The target is a bacterial methylated-DNA–protein-cysteine methyltransferase, a DNA repair enzyme: MTDKTASELKEYFSGRRKSFDIPLAPQGTQFQRNVWDALCQIPYGETRTYKEIAKAIGKPNASRAVGMANNKNSILLLIPCHRVIGSNGSLVGYAGGIDIKEKLLQLEQNNKFTEE

We start from this antibody Fv: VH: DVQLQESGPSLVKPSQTLSLTCSVTGDSISRGFWSWIRKFPGNRLEYMGYVFGARTTYYNPSLKSRISITRDTSKNQYYLDLNSVTTEDTATYYCANLGRSYWGQGTLVTVSA VL: DIVLTQSPATLSVTPGNSVSLSCRASQSVGNFLHWYQQKSHESPRLLIKYVTSLESGIPSRFRGRGRGTRFRLSINSVETEDFGMYFCQQSNRRPYTFGGGTKLEIK

Structure prediction before any mutation:
Amino acid sequence: MTDKTASELKEYFSGRRKSFDIPLAPQGTQFQRNVWDALCQIPYGETRTYKEIAKAIGKPNASRAVGMANNKNSILLLIPCHRVIGSNGSLVGYAGGIDIKEKLLQLEQNNKFTEE
Amino acid sequence: DVQLQESGPSLVKPSQTLSLTCSVTGDSISRGFWSWIRKFPGNRLEYMGYVFGARTTYYNPSLKSRISITRDTSKNQYYLDLNSVTTEDTATYYCANLGRSYWGQGTLVTVSA
Amino acid sequence: DIVLTQSPATLSVTPGNSVSLSCRASQSVGNFLHWYQQKSHESPRLLIKYVTSLESGIPSRFRGRGRGTRFRLSINSVETEDFGMYFCQQSNRRPYTFGGGTKLEIK
């Protein structure tokens, strides 16, 4: 972890940082990388369903596979898998645990309209 | 603008179920953390729990199996059921979404024989 | 449960003067500490989120500081609309808990 990464994470958890200026090269299949790229397009303070992500990558019937790819994200926070929710709006599946997902979503919702 | 409005009885007898409705306008309850919070006489606030989506709930352990929070997205309403109330449940009840800083006006419920 | 202890219970102040309110947590809450104002017959209003971040529409005379277990809310040059109850609230661990409040009243 670089000093820049640690600094940006501190700013994020204070509610002041909405995006990260850190280059990423996550390892995975082409499908996994497509999912992770789509996750990165979810705006701060917003959520998308697995079905919406499947549609965004051109594979509208692949919601379950999107969920599996989401759970294989090795770069939590920087690839915002916490912003994906169940197709019925349910708070499900997060590699860091559901209690952490709740905290991240509330942090972002509280600060969505706050200036950086 | 988003508005949350509590409705329900202002008086409930001990051992009965307290049932409240939160009507939400200006935002959809299909996403987010939709909560109930109560304020006792003496200014003590207690977070009661939330519903998120169709099946995700959290309940304060202090309320254990007495509490149920449900929703109806077609009416854009969510509900509190608190079973087996006692006079200790007398409080002002708020519906709230803390993530979005939404609060209802609150409704006083008195539990009295 | 994380207990939040606020002091003083009541704070009397002449408008124009500055005040500081204390909130102490029984264990660390990280940055997950928030401040609310509640006036008579109103719902709580968020002032400060995540220790230091001012909620939109809240005057800059409100400032938060602290870390871990010790937090303060400052109000510079108190105005008449500032009188009422102030609560700290933590969202670090469930159940979320509130402090017992500080009543800010006119001297």

The site centers on a helical stretch of the target from E102 to N111. Around it lie F13, S14 and R16, a patch at T47 and E52, loop residues from I85 to L91, and the tail at F113 and T114. Antibody residues carry H: or L: for heavy or light chain, numbered sequentially along each, and unprefixed residues are the target's. Every structure and outcome here comes from computation, with nothing measured at the bench.

## Mutant 1

We begin with S to T at position L:53, where the serine hydrogen-bonds to the backbone of S14. Should the binder carry this change, its predicted affinity rises. Threonine keeps that bond and adds one to R16, perhaps because its methyl group helps orient the hydroxyl. This becomes the current lead.

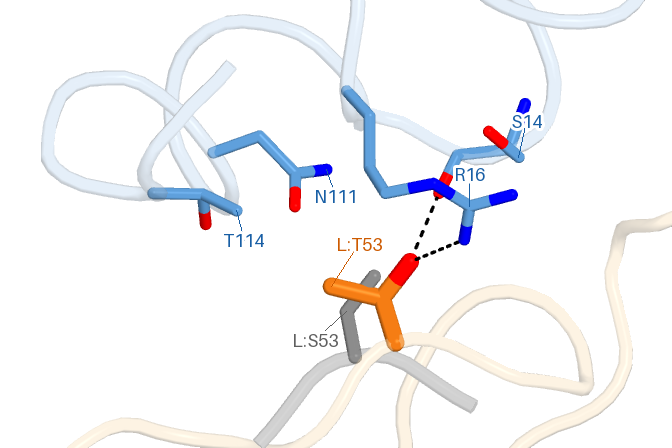
S to T at L:53 near S14 and R16, with the old side chain gray, the new one orange and target residues blue. In every panel, a dashed line is a polar contact in that particular model; a bond that most other predictions lack is treated as absent in the text.

## Mutant 2

Next is Y to R at position L:50. The tyrosine rests against S14, L107, N110 and N111 and hydrogen-bonds to the L107 backbone. The prediction flags this as probably far looser than the current lead. No reliable pose emerges, and a flexible, charged chain may be a poor substitute for a broad ring. Tyrosine stays.

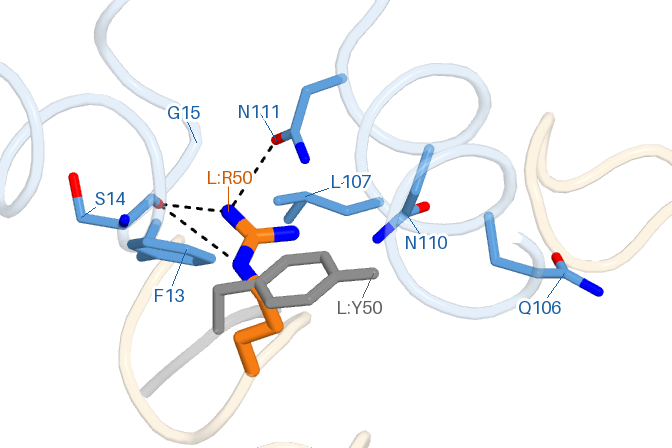
Y to R at L:50, with S14, L107, N110 and N111.

## Mutant 3

Now take A to S at position H:54, which only grazes N88. Predicted binding holds. Serine grazes N88 too, so its hydroxyl seems to add little, and H:S101 loses a hydrogen bond to N110. We keep alanine.

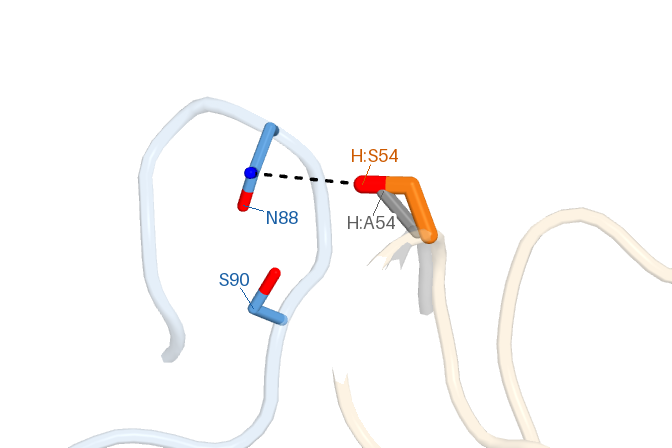
A to S at H:54, with N88 and S90.

## Mutant 4

Consider F to Y at position H:52, whose ring lies against I85, S90 and L91. With this change, expected affinity falls. Tyrosine retains only L91, and H:G99 loses its backbone bond to N110. The added hydroxyl plausibly sits badly in this greasy patch, so phenylalanine remains.

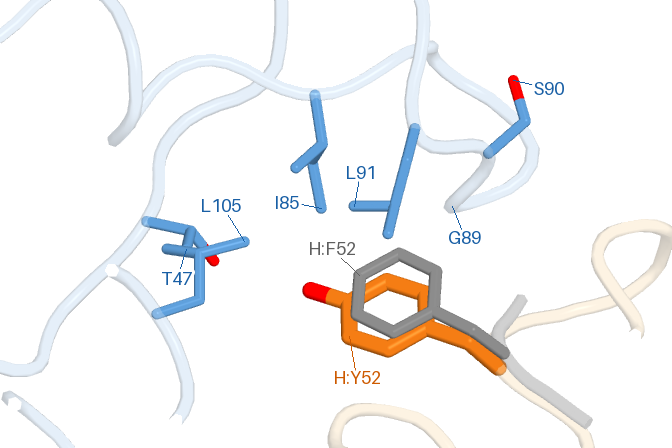
F to Y at H:52, with I85, S90 and L91.

## Mutant 5

Here we have S to K at position H:101, where serine hydrogen-bonds to N110. The model calls this probably tighter than the current lead. Yet lysine finds no lasting partner, H:F52 leaves I85 and S90, and H:T56 stops packing against L91. The contacts don't explain the gain, but lysine goes forward.

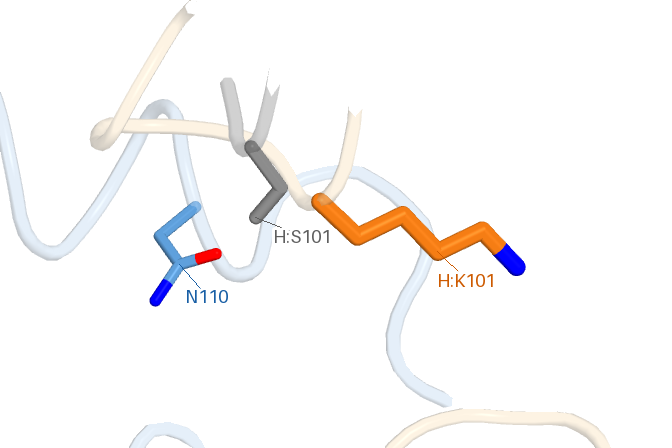
S to K at H:101, with N110.

## Mutant 6

Three changes come together: G to K at position H:32, A to G at H:54 and K to D at H:101. Beforehand, H:G32 skims Q109, H:A54 shares a backbone hydrogen bond with N88, and H:K101 has no stable contact.

Computed binding improves. The new residues touch little: H:K32 skims Q109, H:G54 brushes N88 through S90, and H:D101 has no partner. However, H:R31 regains its starting contacts with the T47 backbone, E52 and I85, while L:K49 loses a bond to N111. The benefit may be indirect, and no single change can claim it. All three enter the current lead.

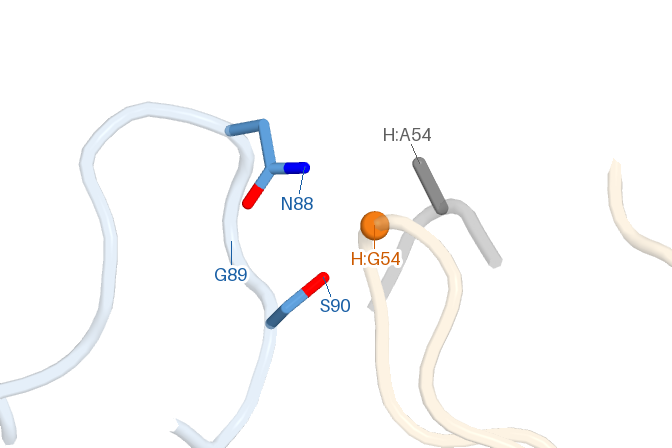
A to G at H:54, with N88, G89 and S90.

## Mutant 7

We try Y to Q at position L:50, where tyrosine now contacts S14, L107 and N111 and hydrogen-bonds to N110. Should the binder carry glutamine, its modelled affinity drops. Glutamine touches S14 and bonds to the F13 backbone but gives up the other three residues, while L:N31 and L:T53 each lose a hydrogen bond. The ring's breadth appears to matter, and we retain it.

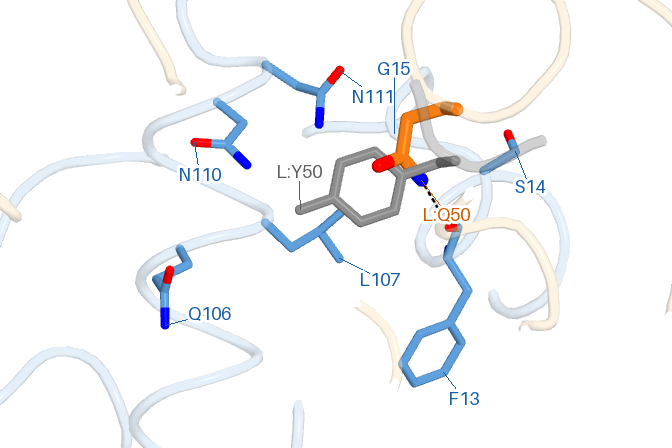
Y to Q at L:50, with F13, S14, L107 and N111.

## Mutant 8

This mutant combines F to H at position L:32, K to N at L:49 and Y to S at L:50. The phenylalanine lies against K103, the lysine reaches N110, N111 and T114, and the tyrosine spans S14, L107, N110 and N111. The set is flagged as probably much looser than the current lead, and yields no trustworthy pose. Smaller or more polar residues likely strip away packing, though we can't apportion blame. None is kept.

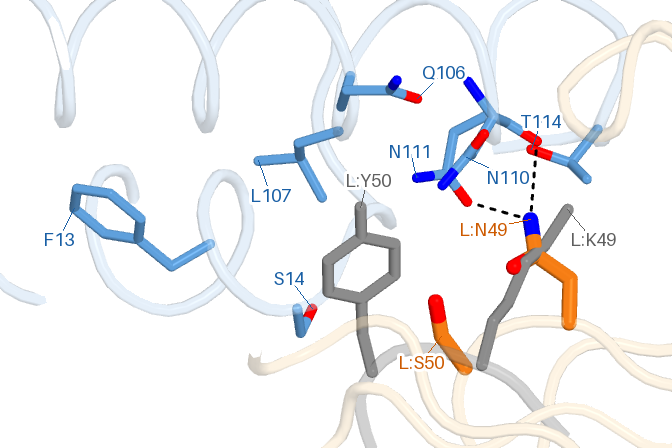
Y to S at L:50 and K to N at L:49, with L107, N110, N111 and T114.

## Mutant 9

Now come F to T at position H:52, R to P at H:55 and R to H at H:100. H:F52 covers I85 and L91, the H:R55 backbone bonds to S90, and H:R100 leans on F113. Predicted binding worsens sharply, and the model cannot place the antibody with confidence. Losing the ring or constraining the loop with proline could each contribute. The current lead stands.

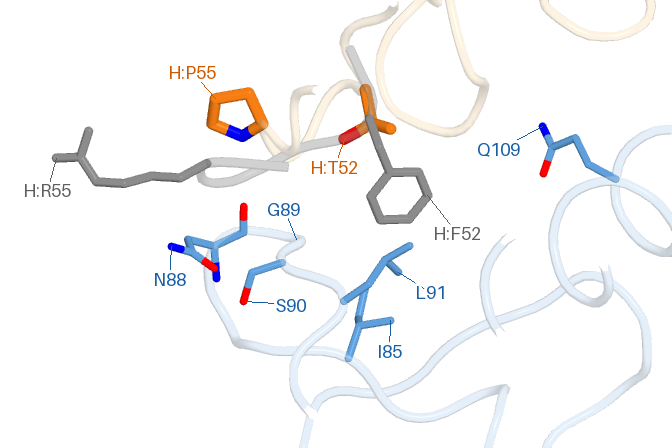
F to T at H:52 and R to P at H:55, with I85, S90 and L91.

## Mutant 10

Next is G to S at position H:99, which hardly meets N110. With serine, expected affinity declines. It packs against Q109 and bonds to N110 through its backbone, while L:N31 loses its bond to the F13 backbone. The new contacts don't account for the decline, though the loop may need glycine's flexibility. Glycine stays.

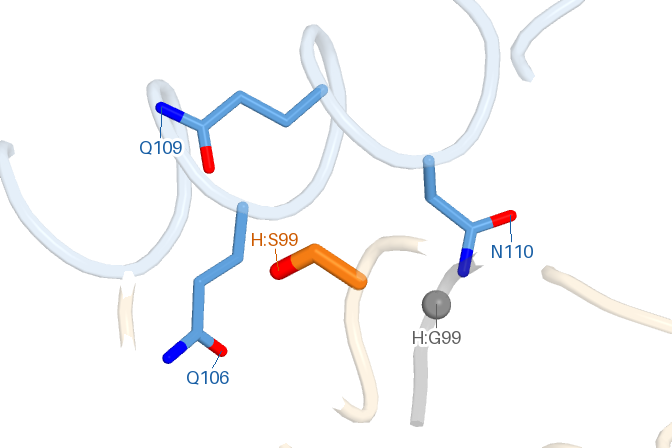
G to S at H:99, with Q109 and N110.

## Mutant 11

Take R to H at position L:94, where arginine forms a salt bridge with E102. The prediction is probably indistinguishable from the current lead. Histidine hydrogen-bonds to E102 and rests against it, suggesting that a donor can serve without a full charge. L:N31 again releases F13. We stay with arginine.

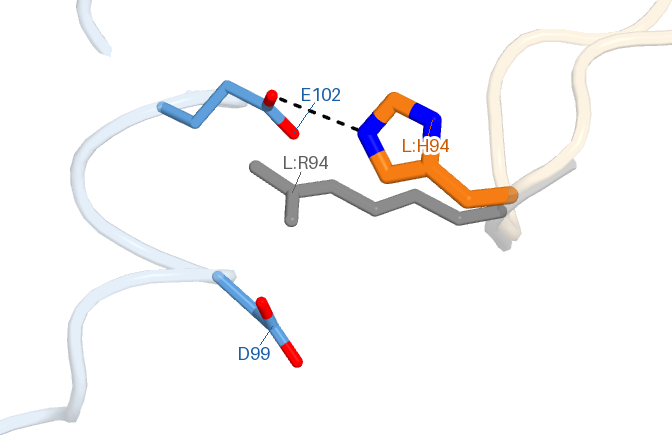
R to H at L:94, with D99 and E102.

## Mutant 12

Here are F to G at position H:52, T to E at L:53 and R to K at L:94. The old residues respectively cover I85 and L91, bond to the S14 backbone and pair with E102. Computed binding deteriorates greatly, leaving no dependable pose. Removing the ring is one plausible cause, but the three effects can't be separated. All are dropped.

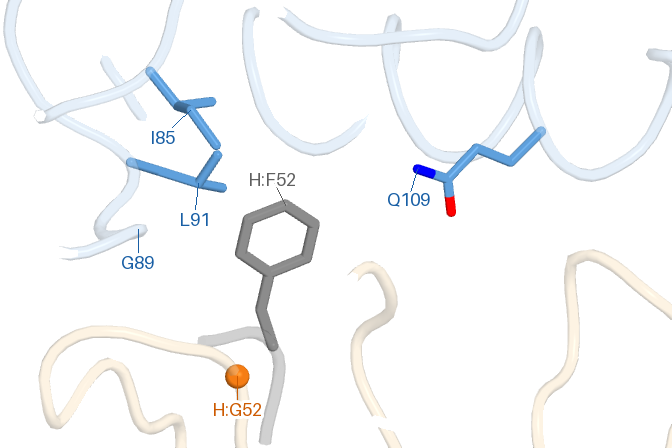
F to G at H:52, laid onto the earlier design's pose, with I85 and L91.

## Mutant 13

We turn to R to L at position H:100, which lies against F113. Should the binder carry leucine, its predicted affinity falls. Leucine makes no sustained contact, perhaps being too short. Contacts shift around Q109, and both H:Y50 packing and an L:Y96 hydrogen bond at E102 disappear. Arginine remains.

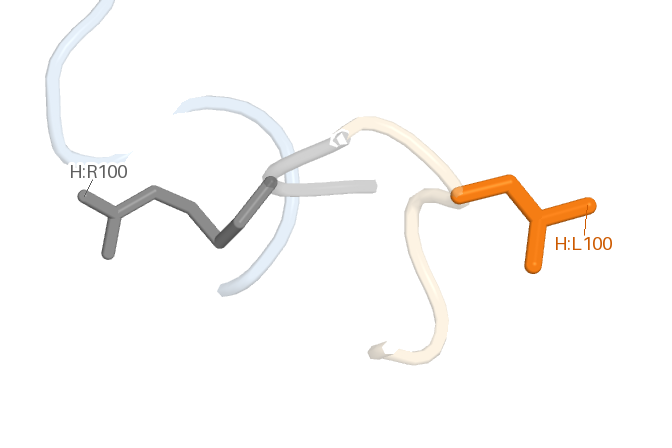
R to L at H:100, with the old binder laid onto the new pose and no target residue near enough to draw.

## Mutant 14

Consider T to W at position L:53, whose threonine bonds to the S14 backbone. The model flags this as probably far looser than the current lead. Tryptophan settles against R16 and T114, but the S14 bond goes, as does that from L:N31 to F13. A small hydroxyl residue seems to suit this polar edge better, so we keep threonine.

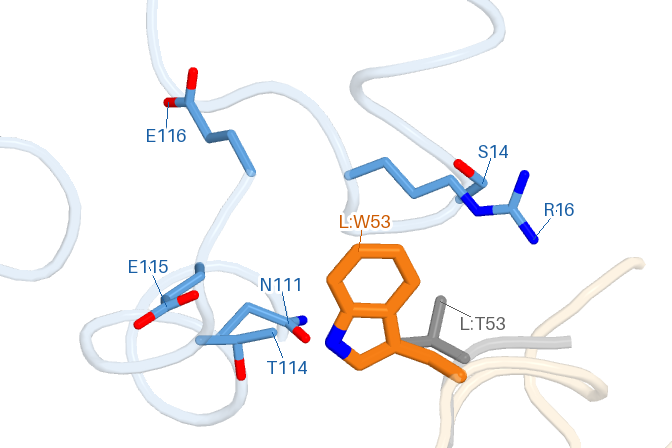
T to W at L:53, with S14, R16 and T114.

## Mutant 15

Now we have G to S at position H:54, which brushes N88, G89 and S90. Modelled binding worsens. Serine makes hydrogen bonds to the N88 backbone, but H:F33 stops packing against L91 and H:T56 loses its bond there. The loop may be trading L91 for a less useful hold on N88. Glycine is retained.

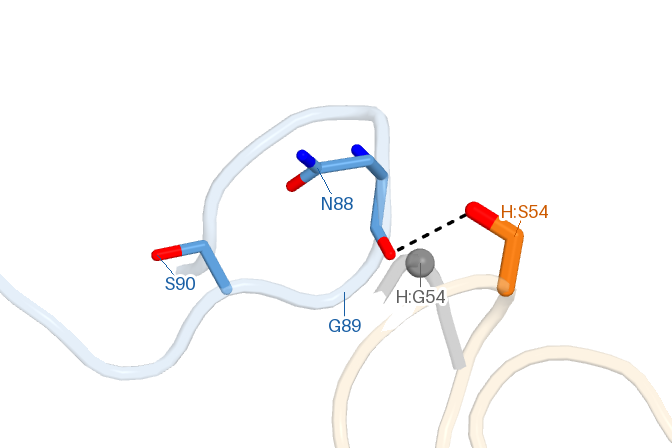
G to S at H:54, with N88, G89 and S90.

## Mutant 16

Take K to Q at position L:49, a framework lysine that bonds to T114 and the N110 backbone and lies along N111. With glutamine, expected affinity falls steeply. It bonds to N110 but misses N111 and T114, and L:N31 lets go of F13. Lysine's reach, and possibly its charge, appears important, so it stays.

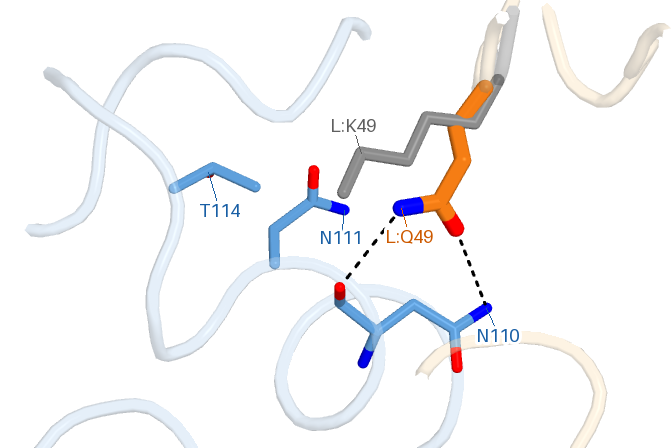
K to Q at L:49, with N110, N111 and T114.

## What the predictions favor

The best design overall is mutant 6, carrying L:T53, H:K32, H:G54 and H:D101. It is predicted to bind far better than the start, with moderate confidence in its interface: VH: DVQLQESGPSLVKPSQTLSLTCSVTGDSISRKFWSWIRKFPGNRLEYMGYVFGGRTTYYNPSLKSRISITRDTSKNQYYLDLNSVTTEDTATYYCANLGRDYWGQGTLVTVSA VL: DIVLTQSPATLSVTPGNSVSLSCRASQSVGNFLHWYQQKSHESPRLLIKYVTTLESGIPSRFRGRGRGTRFRLSINSVETEDFGMYFCQQSNRRPYTFGGGTKLEIK

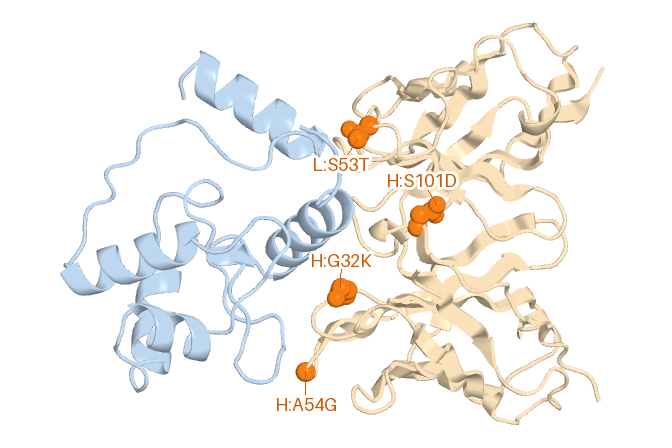
The final complex, with the target pale blue, the binder pale orange and side chains that differ from the start as orange spheres.

The predictions favor aromatic rings at two places: phenylalanine at H:52 over I85 and L91, and tyrosine at L:50 across S14, L107 and N111. They also favor lysine at L:49 reaching T114, threonine at L:53 beside S14, arginine at H:100 against F113, and glycine over serine at H:54 and H:99. At L:94, arginine or histidine can partner E102.

H:R31 at E52, H:F33 along the helix, H:Y50 and L:Y96 at E102, and L:F32 and L:N92 at K103 also carry the modelled interface, though none is varied alone.

The results argue against swapping those two rings for more polar residues, shortening L:49 or H:100, and putting bulk at L:53. Be wary, too, of chasing extra hydrogen bonds, since several mutants gain one and are still predicted to bind less well.